# Side-chain swaps in a minibinder against a tetratricopeptide repeat protein

The starting design was a 94-residue helical minibinder set against a tetratricopeptide repeat protein, possibly a single domain of it, from an unclassified *Pseudomonas*.

Target: MPTYYHLGLALTDLGQYREAAEAFSTGLQRQPDYAWAYYARGIAYDHLGDKDDAKADFMKFSQIANKKYVLEEQKAKLAEYRISMP

Starting binder: MSPFERFEKLVKERAEVFLEYAADERSRRKVKRNIREAIEYARKGDREGVILALASLGSGRNNEEFPNLTEDQENELEYFLYQMRLEAKKVLAQ

The two are predicted to dock like this:
């Protein structure tokens, strides 16, 4: 999972958002509870304008993320989608 | 402190945890190389170099370079990588 996650992050930072979403999805097939990947894929979908897919990923992140490791930037993005951390 | 100085300080400080969790001397050498490259490329303003160095540091976790991490340790390393990525963006925005 971390390899696909970090590939997706690099693709995101290079502006290749659809390719990034595909990389995250590949990793999530192998480890479907990797919270970091849901958040990152949500960001890729947000850039693509795929708001429903982005919201679904941010909701999954909010449900499974370890709150100890959630950043204020991430909370702010979730709030844009009207999602609060439990 | 400048964005670059914050980035360099963060990366060097967090690298100690990556080195502690690394499986062996080969893995520690890879961590040290990735850290050095991330700082060097950030100093030069080389966006792709920084992105690749940080991705390489993160990707090594799948290849047994960091075996037997607890879930908390795994999250800890990802949290640090995310912070490094955010600070790198601030350096490269200039």
């Amino acid at each position: 999972m971390p390899t696909y996650y970090h590939l997706g992050l690099a693709l995101t930072d290079l502006g290749q958002y659809r390719e990034a979403a595909e990389a995250f999805s590949t990793g999530l097939q192998r480890q479907p509870d990797y919270a970091w990947a849901y958040y990152a894929r949500g960001i890729a979908y947000d850039h693509l304008g795929d708001k429903d897919d982005a919201k679904a990923d941010f909701m999954k992140f909010s449900q499974i993320a370890n709150k100890k490791y959630v950043l204020e930037e991430q909370k702010a993005k979730l709030a844009e989608y009207r999602i609060s951390m439990p | 402190m400048s964005p670059f100085e914050r980035f360099e300080k963060l990366v060097k400080e967090r690298a100690e945890v990556f080195l502690e969790y690394a499986a062996d001397e080969r893995s520690r050498r890879k961590v040290k190389r990735n850290i050095r490259e991330a700082i060097e490329y950030a100093r030069k303003g080389d966006r792709e170099g920084v992105i690749l160095a940080l991705a390489s540091l993160g990707s090594g976790r799948n290849n047994e370079e960091f075996p037997n991490l607890t879930e908390d340790q795994e999250n800890e390393l990802e949290y640090f990588l995310y912070q490094m990525r955010l600070e790198a963006k601030k350096v490269l925005a200039q």

The binder laid its fourth helix across the target, reaching helical residues His6, Trp36 and Glu73 and loop residues Tyr34, Tyr69 and Leu71. Its third helix met target Thr3, Ala10, Asp13 and Leu14. All structures and binding outcomes here were predicted by computer, not measured. Each mutant was built on and compared with the parent, the best design up to that point.

## Arg47 to Leu, Asn75 to Asp

Swapping Arg47 to Leu and Asn75 to Asp left the ranking about level. Leu47, in helix 3, gave up a hydrogen bond to the backbone of target Asp13, while Asp75, in helix 4, added one to target Asn66. Neither swap was kept.

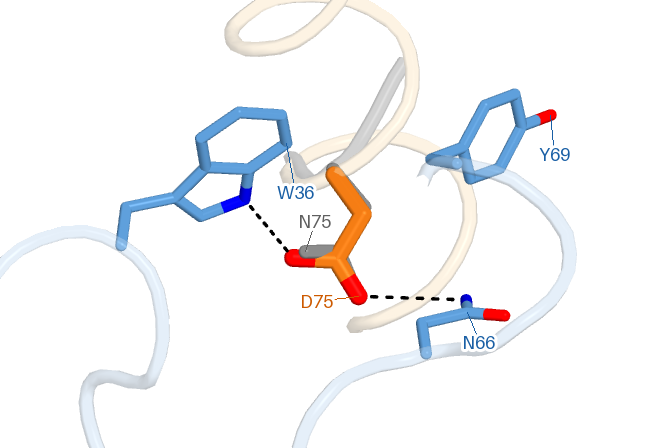
Asn75 to Asp near target Trp36, Asn66 and Tyr69, with the old side chain gray, the new one orange and target residues blue. Each close-up shows one of several predicted models, with close polar atoms joined by dashes; the description keeps to bonds found in a majority of the models.

## Ile51 to Asn, Asn75 to Val

With Ile51 to Asn and Asn75 to Val, the mutant ranked far worse and could not be placed reliably. Ile51, in helix 3, had covered target Ala10, Asp13 and Leu14, and Asn75 had hydrogen-bonded to target Trp36. Reversing the polarity of either could have hurt.

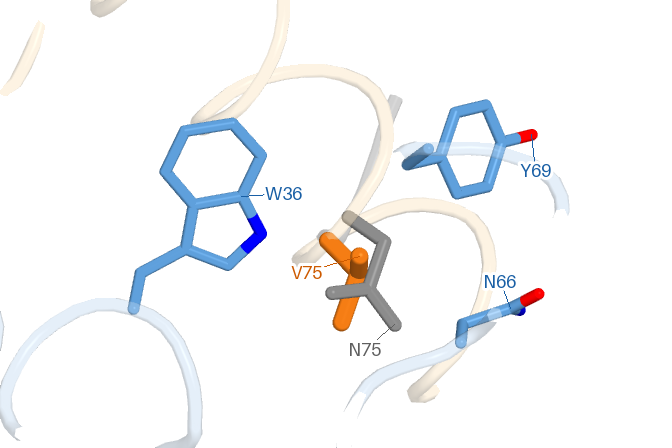
Asn75 to Val beside target Trp36, Asn66 and Tyr69.

## Asn75 to Asp

Asn75 to Asp alone came out ahead in the prediction and became the parent. The carboxylate still accepted a hydrogen bond from target Trp36 and also reached target Asn66, as did binder Asp72. This suggests that Leu47 had cancelled the benefit earlier.

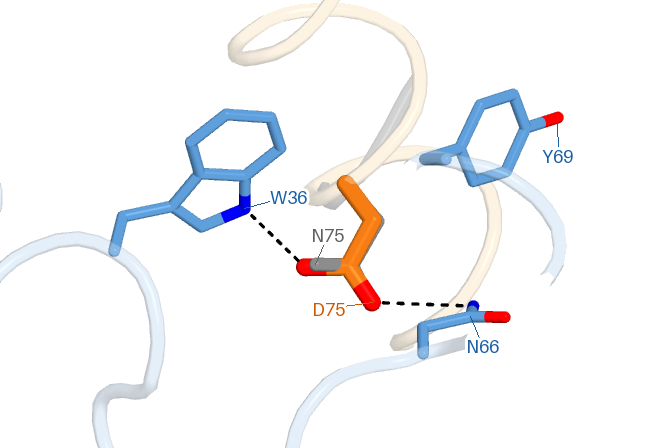
Asn75 to Asp with target Trp36, Asn66 and Tyr69.

## Tyr79 to Met, Leu86 to Val

Predicted affinity was lower after swapping Tyr79 to Met and Leu86 to Val in helix 4. Met79 still touched target Trp36 and Tyr69 but no longer Leu71, and Val86 fell short of target Glu73. Either smaller side chain may have covered too little surface.

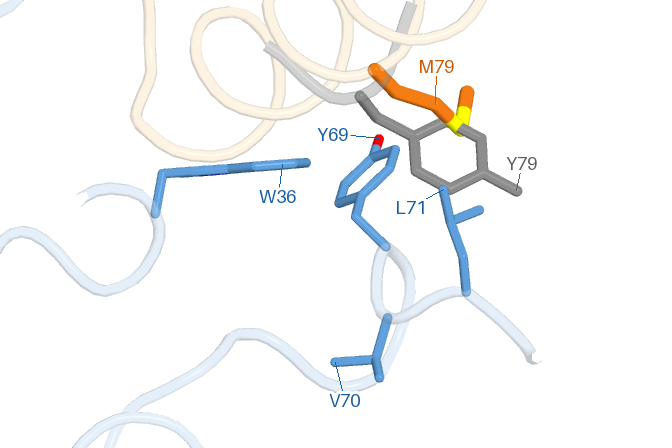
Tyr79 to Met among target Trp36, Tyr69, Val70 and Leu71.

## Arg61 to Ala, Arg85 to Phe

Arg61 to Ala with Arg85 to Phe ranked far worse, leaving no dependable model of the complex. Arg61, in a loop, had rested against target Pro2. Arg85, in helix 4, had lain along target Leu9 and formed a salt bridge with Asp13, which phenylalanine cannot do.

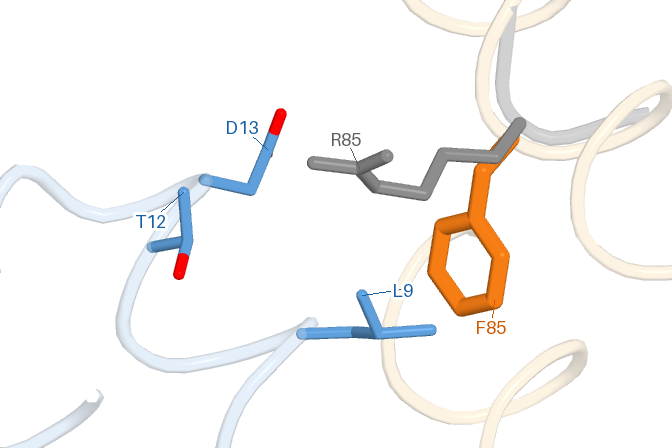
Arg85 to Phe near target Leu9, Thr12 and Asp13.

## Ser27 to Gly

Ser27 to Gly was computed to be roughly neutral and was not kept. Neither residue at this helix 2 position made lasting contact with the target.

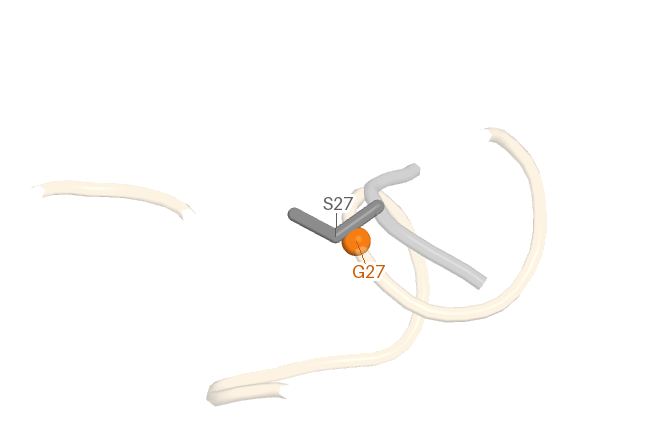
Ser27 to Gly, with no target residue near enough to draw.

## Leu86 to Arg

The Leu86 to Arg mutant was expected to be a weaker binder. Arginine added a salt bridge to target Glu73, but binder Arg85 lost its packing against target Asp13. An exposed charge pair may not repay a disturbance next door.

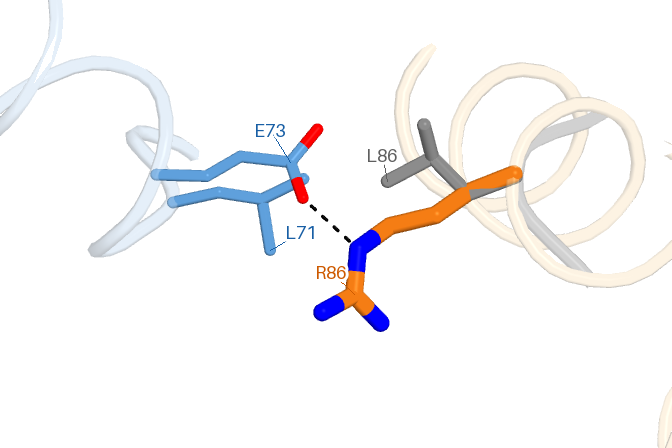
Leu86 to Arg beside target Leu71 and Glu73.

## Leu81 to Gln, Gln83 to Ala, Leu86 to Phe

Leu81 to Gln, Gln83 to Ala and Leu86 to Phe together fell far behind in the prediction, with no trustworthy placement. The original helix 4 residues had met target His6, Leu71 (only lightly) and Glu73, respectively. No single swap could be blamed.

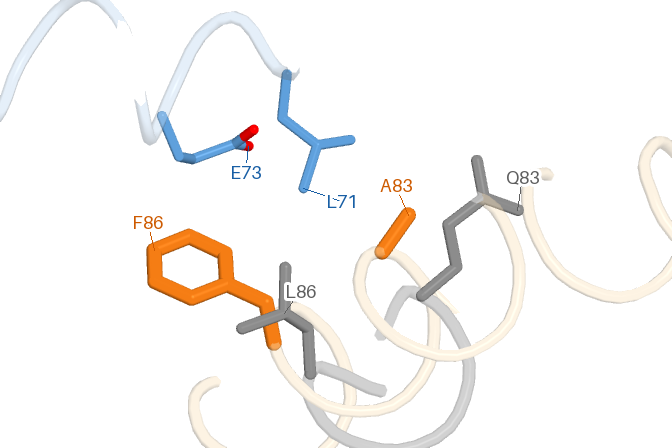
Leu86 to Phe and Gln83 to Ala near target Leu71 and Glu73.

## Val17 to Ile, Arg61 to Ile, Asp72 to Glu

Combining Val17 to Ile, Arg61 to Ile and Asp72 to Glu raised predicted affinity, and all were carried forward. The longer Glu72, in helix 4, kept hydrogen bonds to target Asn66 and Tyr69 and a salt bridge to Lys68, and also leaned on Tyr69. Ile61 offered target Pro2 a nonpolar partner, while Ile17, in helix 1, stayed outside the interface. Binder Glu74 gained contact with target Tyr34, though Asp75 lost its bond to target Asn66. The credit could not be divided.

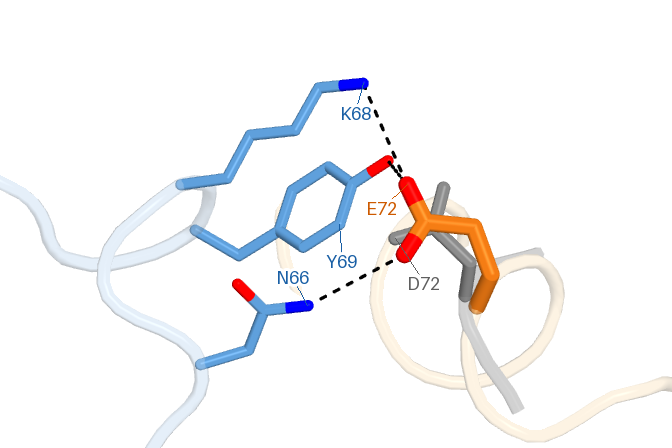
Asp72 to Glu with target Asn66, Lys68 and Tyr69.

## Glu74 to Val, Met84 to Ile

Glu74 to Val plus Met84 to Ile, both in helix 4, ranked better and gave the next parent. Val74 lay against target Tyr34 as glutamate had, and position 84 stayed clear of the target. The contacts did not explain the gain, though an uncharged group may suit that aromatic ring.

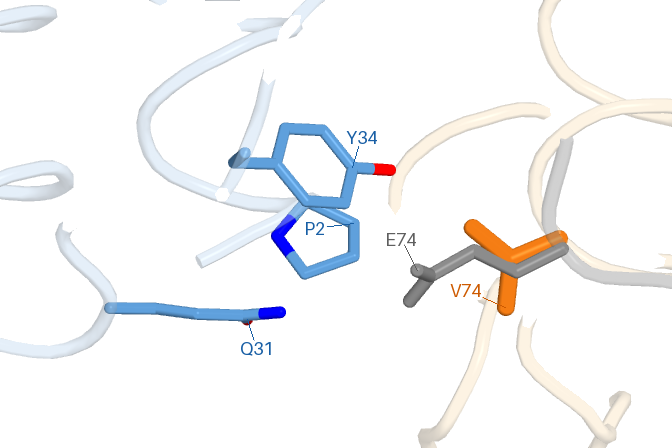
Glu74 to Val near target Pro2, Gln31 and Tyr34.

## Asp75 to Val, Tyr79 to Val

Asp75 to Val with Tyr79 to Val was computed to be highly unfavorable. Val75 could not hydrogen-bond to target Trp36, and Val79 reached neither target Tyr69 nor Leu71. Binder Ile61, Glu72 and Val74 also lost contacts, suggesting a wider loosening.

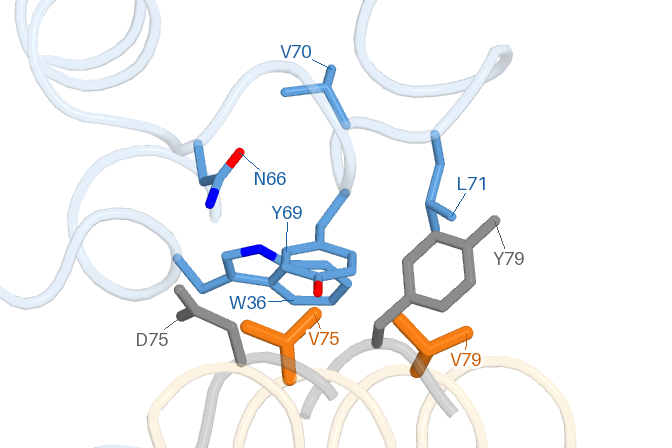
Tyr79 to Val and Asp75 to Val facing target Trp36, Asn66, Tyr69, Val70 and Leu71.

## Glu72 to Leu, Leu86 to Met

The mutant carrying Glu72 to Leu and Leu86 to Met came out behind in the prediction. Leucine could not make glutamate's polar links to target Asn66, Lys68 and Tyr69, and Met86 only grazed target Glu73.

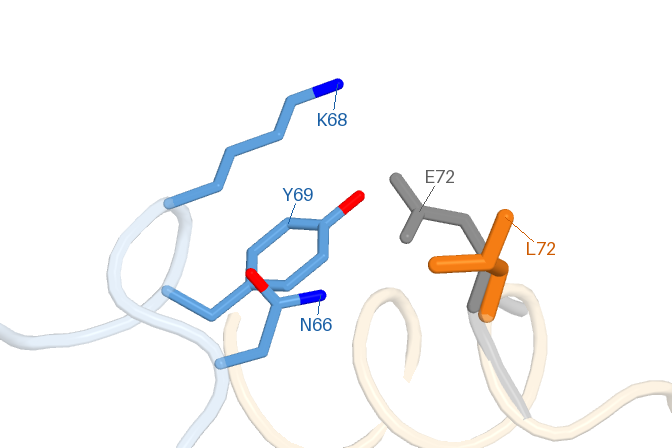
Glu72 to Leu beside target Asn66, Lys68 and Tyr69.

## Glu71 to Met, Glu78 to Ser, Leu86 to Asn

Predicted affinity dropped sharply with Glu71 to Met, Glu78 to Ser and Leu86 to Asn, all in helix 4. Met71 removed a like charge near target Asp33, and Asn86 hydrogen-bonded to target Glu73. However, the short Ser78 lost target Tyr5 and His6, keeping only Tyr34 and Trp36, which may have outweighed both.

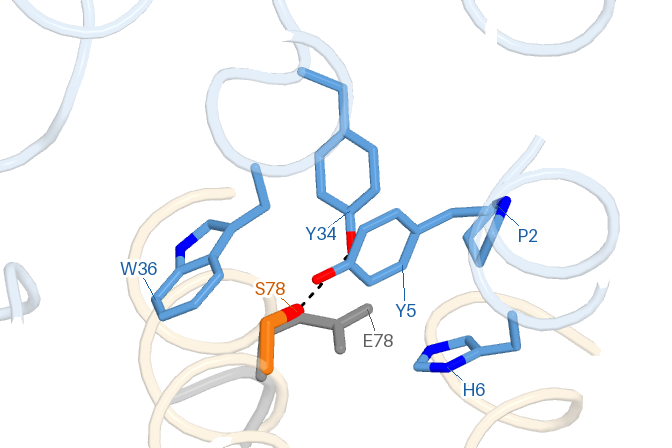
Glu78 to Ser among target Pro2, Tyr5, His6, Tyr34 and Trp36.

## Glu72 to Pro, Glu78 to Gln

Glu72 to Pro with Glu78 to Gln ranked far worse. Pro72 surrendered the links to target Asn66 and Lys68, merely brushed Tyr69, and may have strained its own helix. Gln78 preserved hydrogen bonds to target His6 and Tyr34, but lacked the charge and no longer lay against Tyr34.

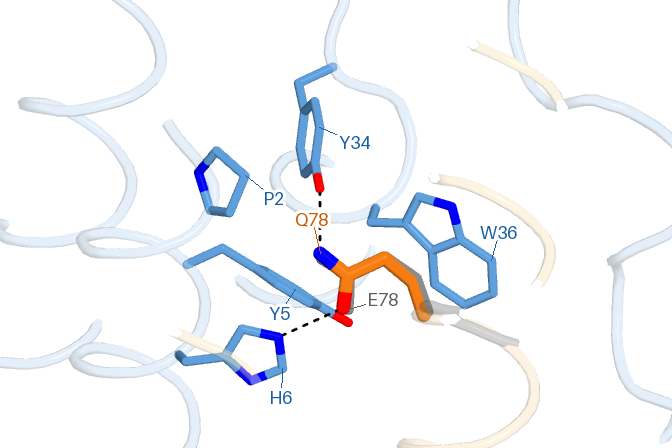
Glu78 to Gln among target Pro2, Tyr5, His6, Tyr34 and Trp36.

## Glu76 to Leu

Glu76 to Leu left predicted affinity essentially unchanged, so the parent stayed. Both side chains rested on target Tyr69 from helix 4, suggesting that charge mattered little here.

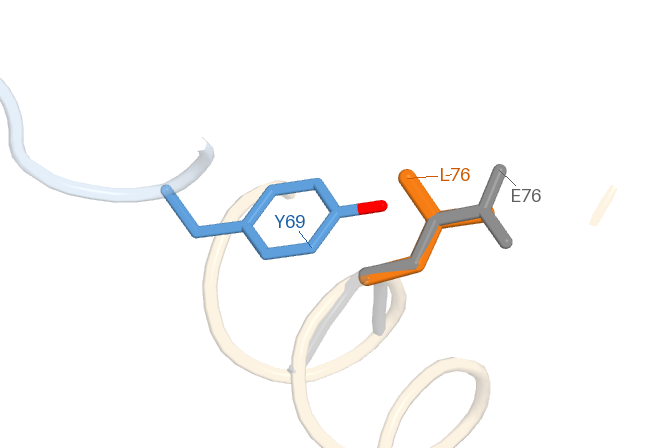
Glu76 to Leu against target Tyr69.

## Arg47 to Phe, Glu78 to Leu, Tyr82 to Gln

With Arg47 to Phe, Glu78 to Leu and Tyr82 to Gln, the design was expected to be a much weaker binder. Phe47 touched target Asp13 without bonding to its backbone. Leu78 sat among the target's aromatic rings but lost the hydrogen bonds to His6 and Tyr34. Gln82, in helix 4, kept target Trp36 and Leu71 and bonded to Glu73, evidently not enough to compensate.

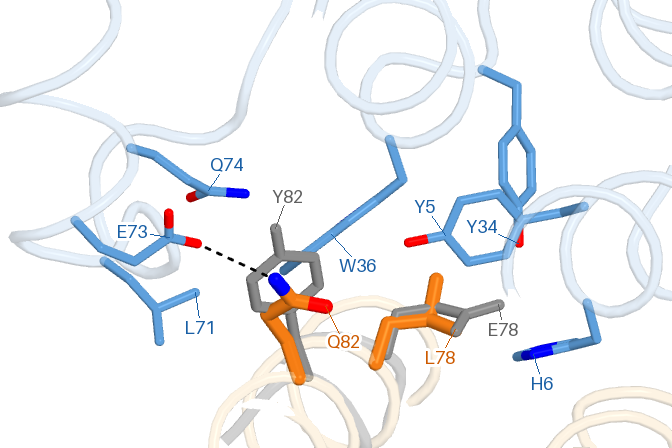
Glu78 to Leu and Tyr82 to Gln with target Tyr5, His6, Tyr34, Trp36, Leu71, Glu73 and Gln74.

## Arg47 to Lys, Tyr82 to Glu

Arg47 to Lys with Tyr82 to Glu came out ahead in the prediction, and both were kept. Lys47 still donated a hydrogen bond to the backbone of target Asp13. Glu82 retained target Leu71 but lost Trp36, so the contacts gave no clear reason for the gain.

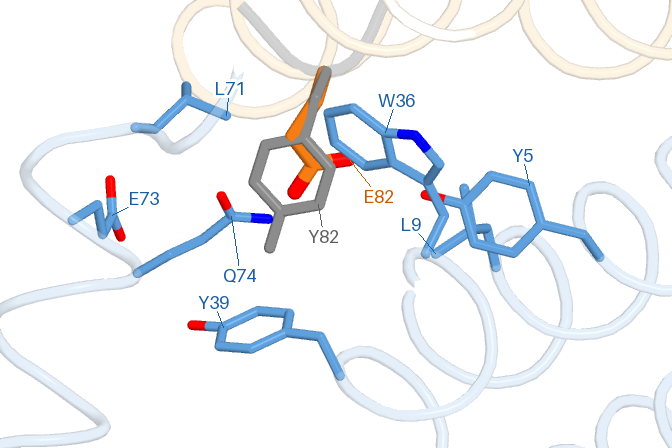
Tyr82 to Glu near target Tyr5, Leu9, Trp36, Tyr39, Leu71, Glu73 and Gln74.

## The resulting design

This last mutant was the best overall and ranked far better than the start, with a confidently predicted interface. It carried Ile17, Lys47, Ile61, Glu72, Val74, Asp75, Glu82 and Ile84.

Final binder: MSPFERFEKLVKERAEIFLEYAADERSRRKVKRNIREAIEYARKGDKEGVILALASLGSGINNEEFPNLTEEQVDELEYFLEQIRLEAKKVLAQ

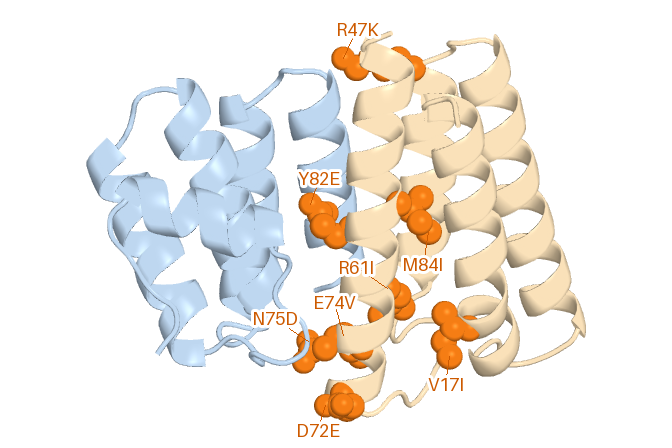
The whole final complex, with the target pale blue, the binder pale orange and the changed side chains as orange spheres.

## What this target wants from a binder

The predictions favored acidic side chains along binder helix 4: Glu72 for target Asn66, Lys68 and Tyr69, Asp75 for target Trp36, and Glu78 for target His6 and Tyr34. Beside them, they favored the large ring of Tyr79 across target Trp36, Tyr69, Val70 and Leu71.

Around target Asp13, the preferred designs had a basic hydrogen-bond donor at binder position 47 and salt bridges from Arg85 and Lys89. Nonpolar Ile51, Ile61, Val74 and Leu86 covered target Leu14, Pro2, Tyr34 and Glu73, respectively. Binder positions 27 and 76 tolerated the swaps tried, and position 82 did not need a ring.

The predictions argued against removing the carboxylates at 72, 75 and 78, shrinking Tyr79 or replacing Leu86, even to gain a salt bridge. Most of this evidence came from combined swaps, so it applies more firmly to the pattern than to any single residue.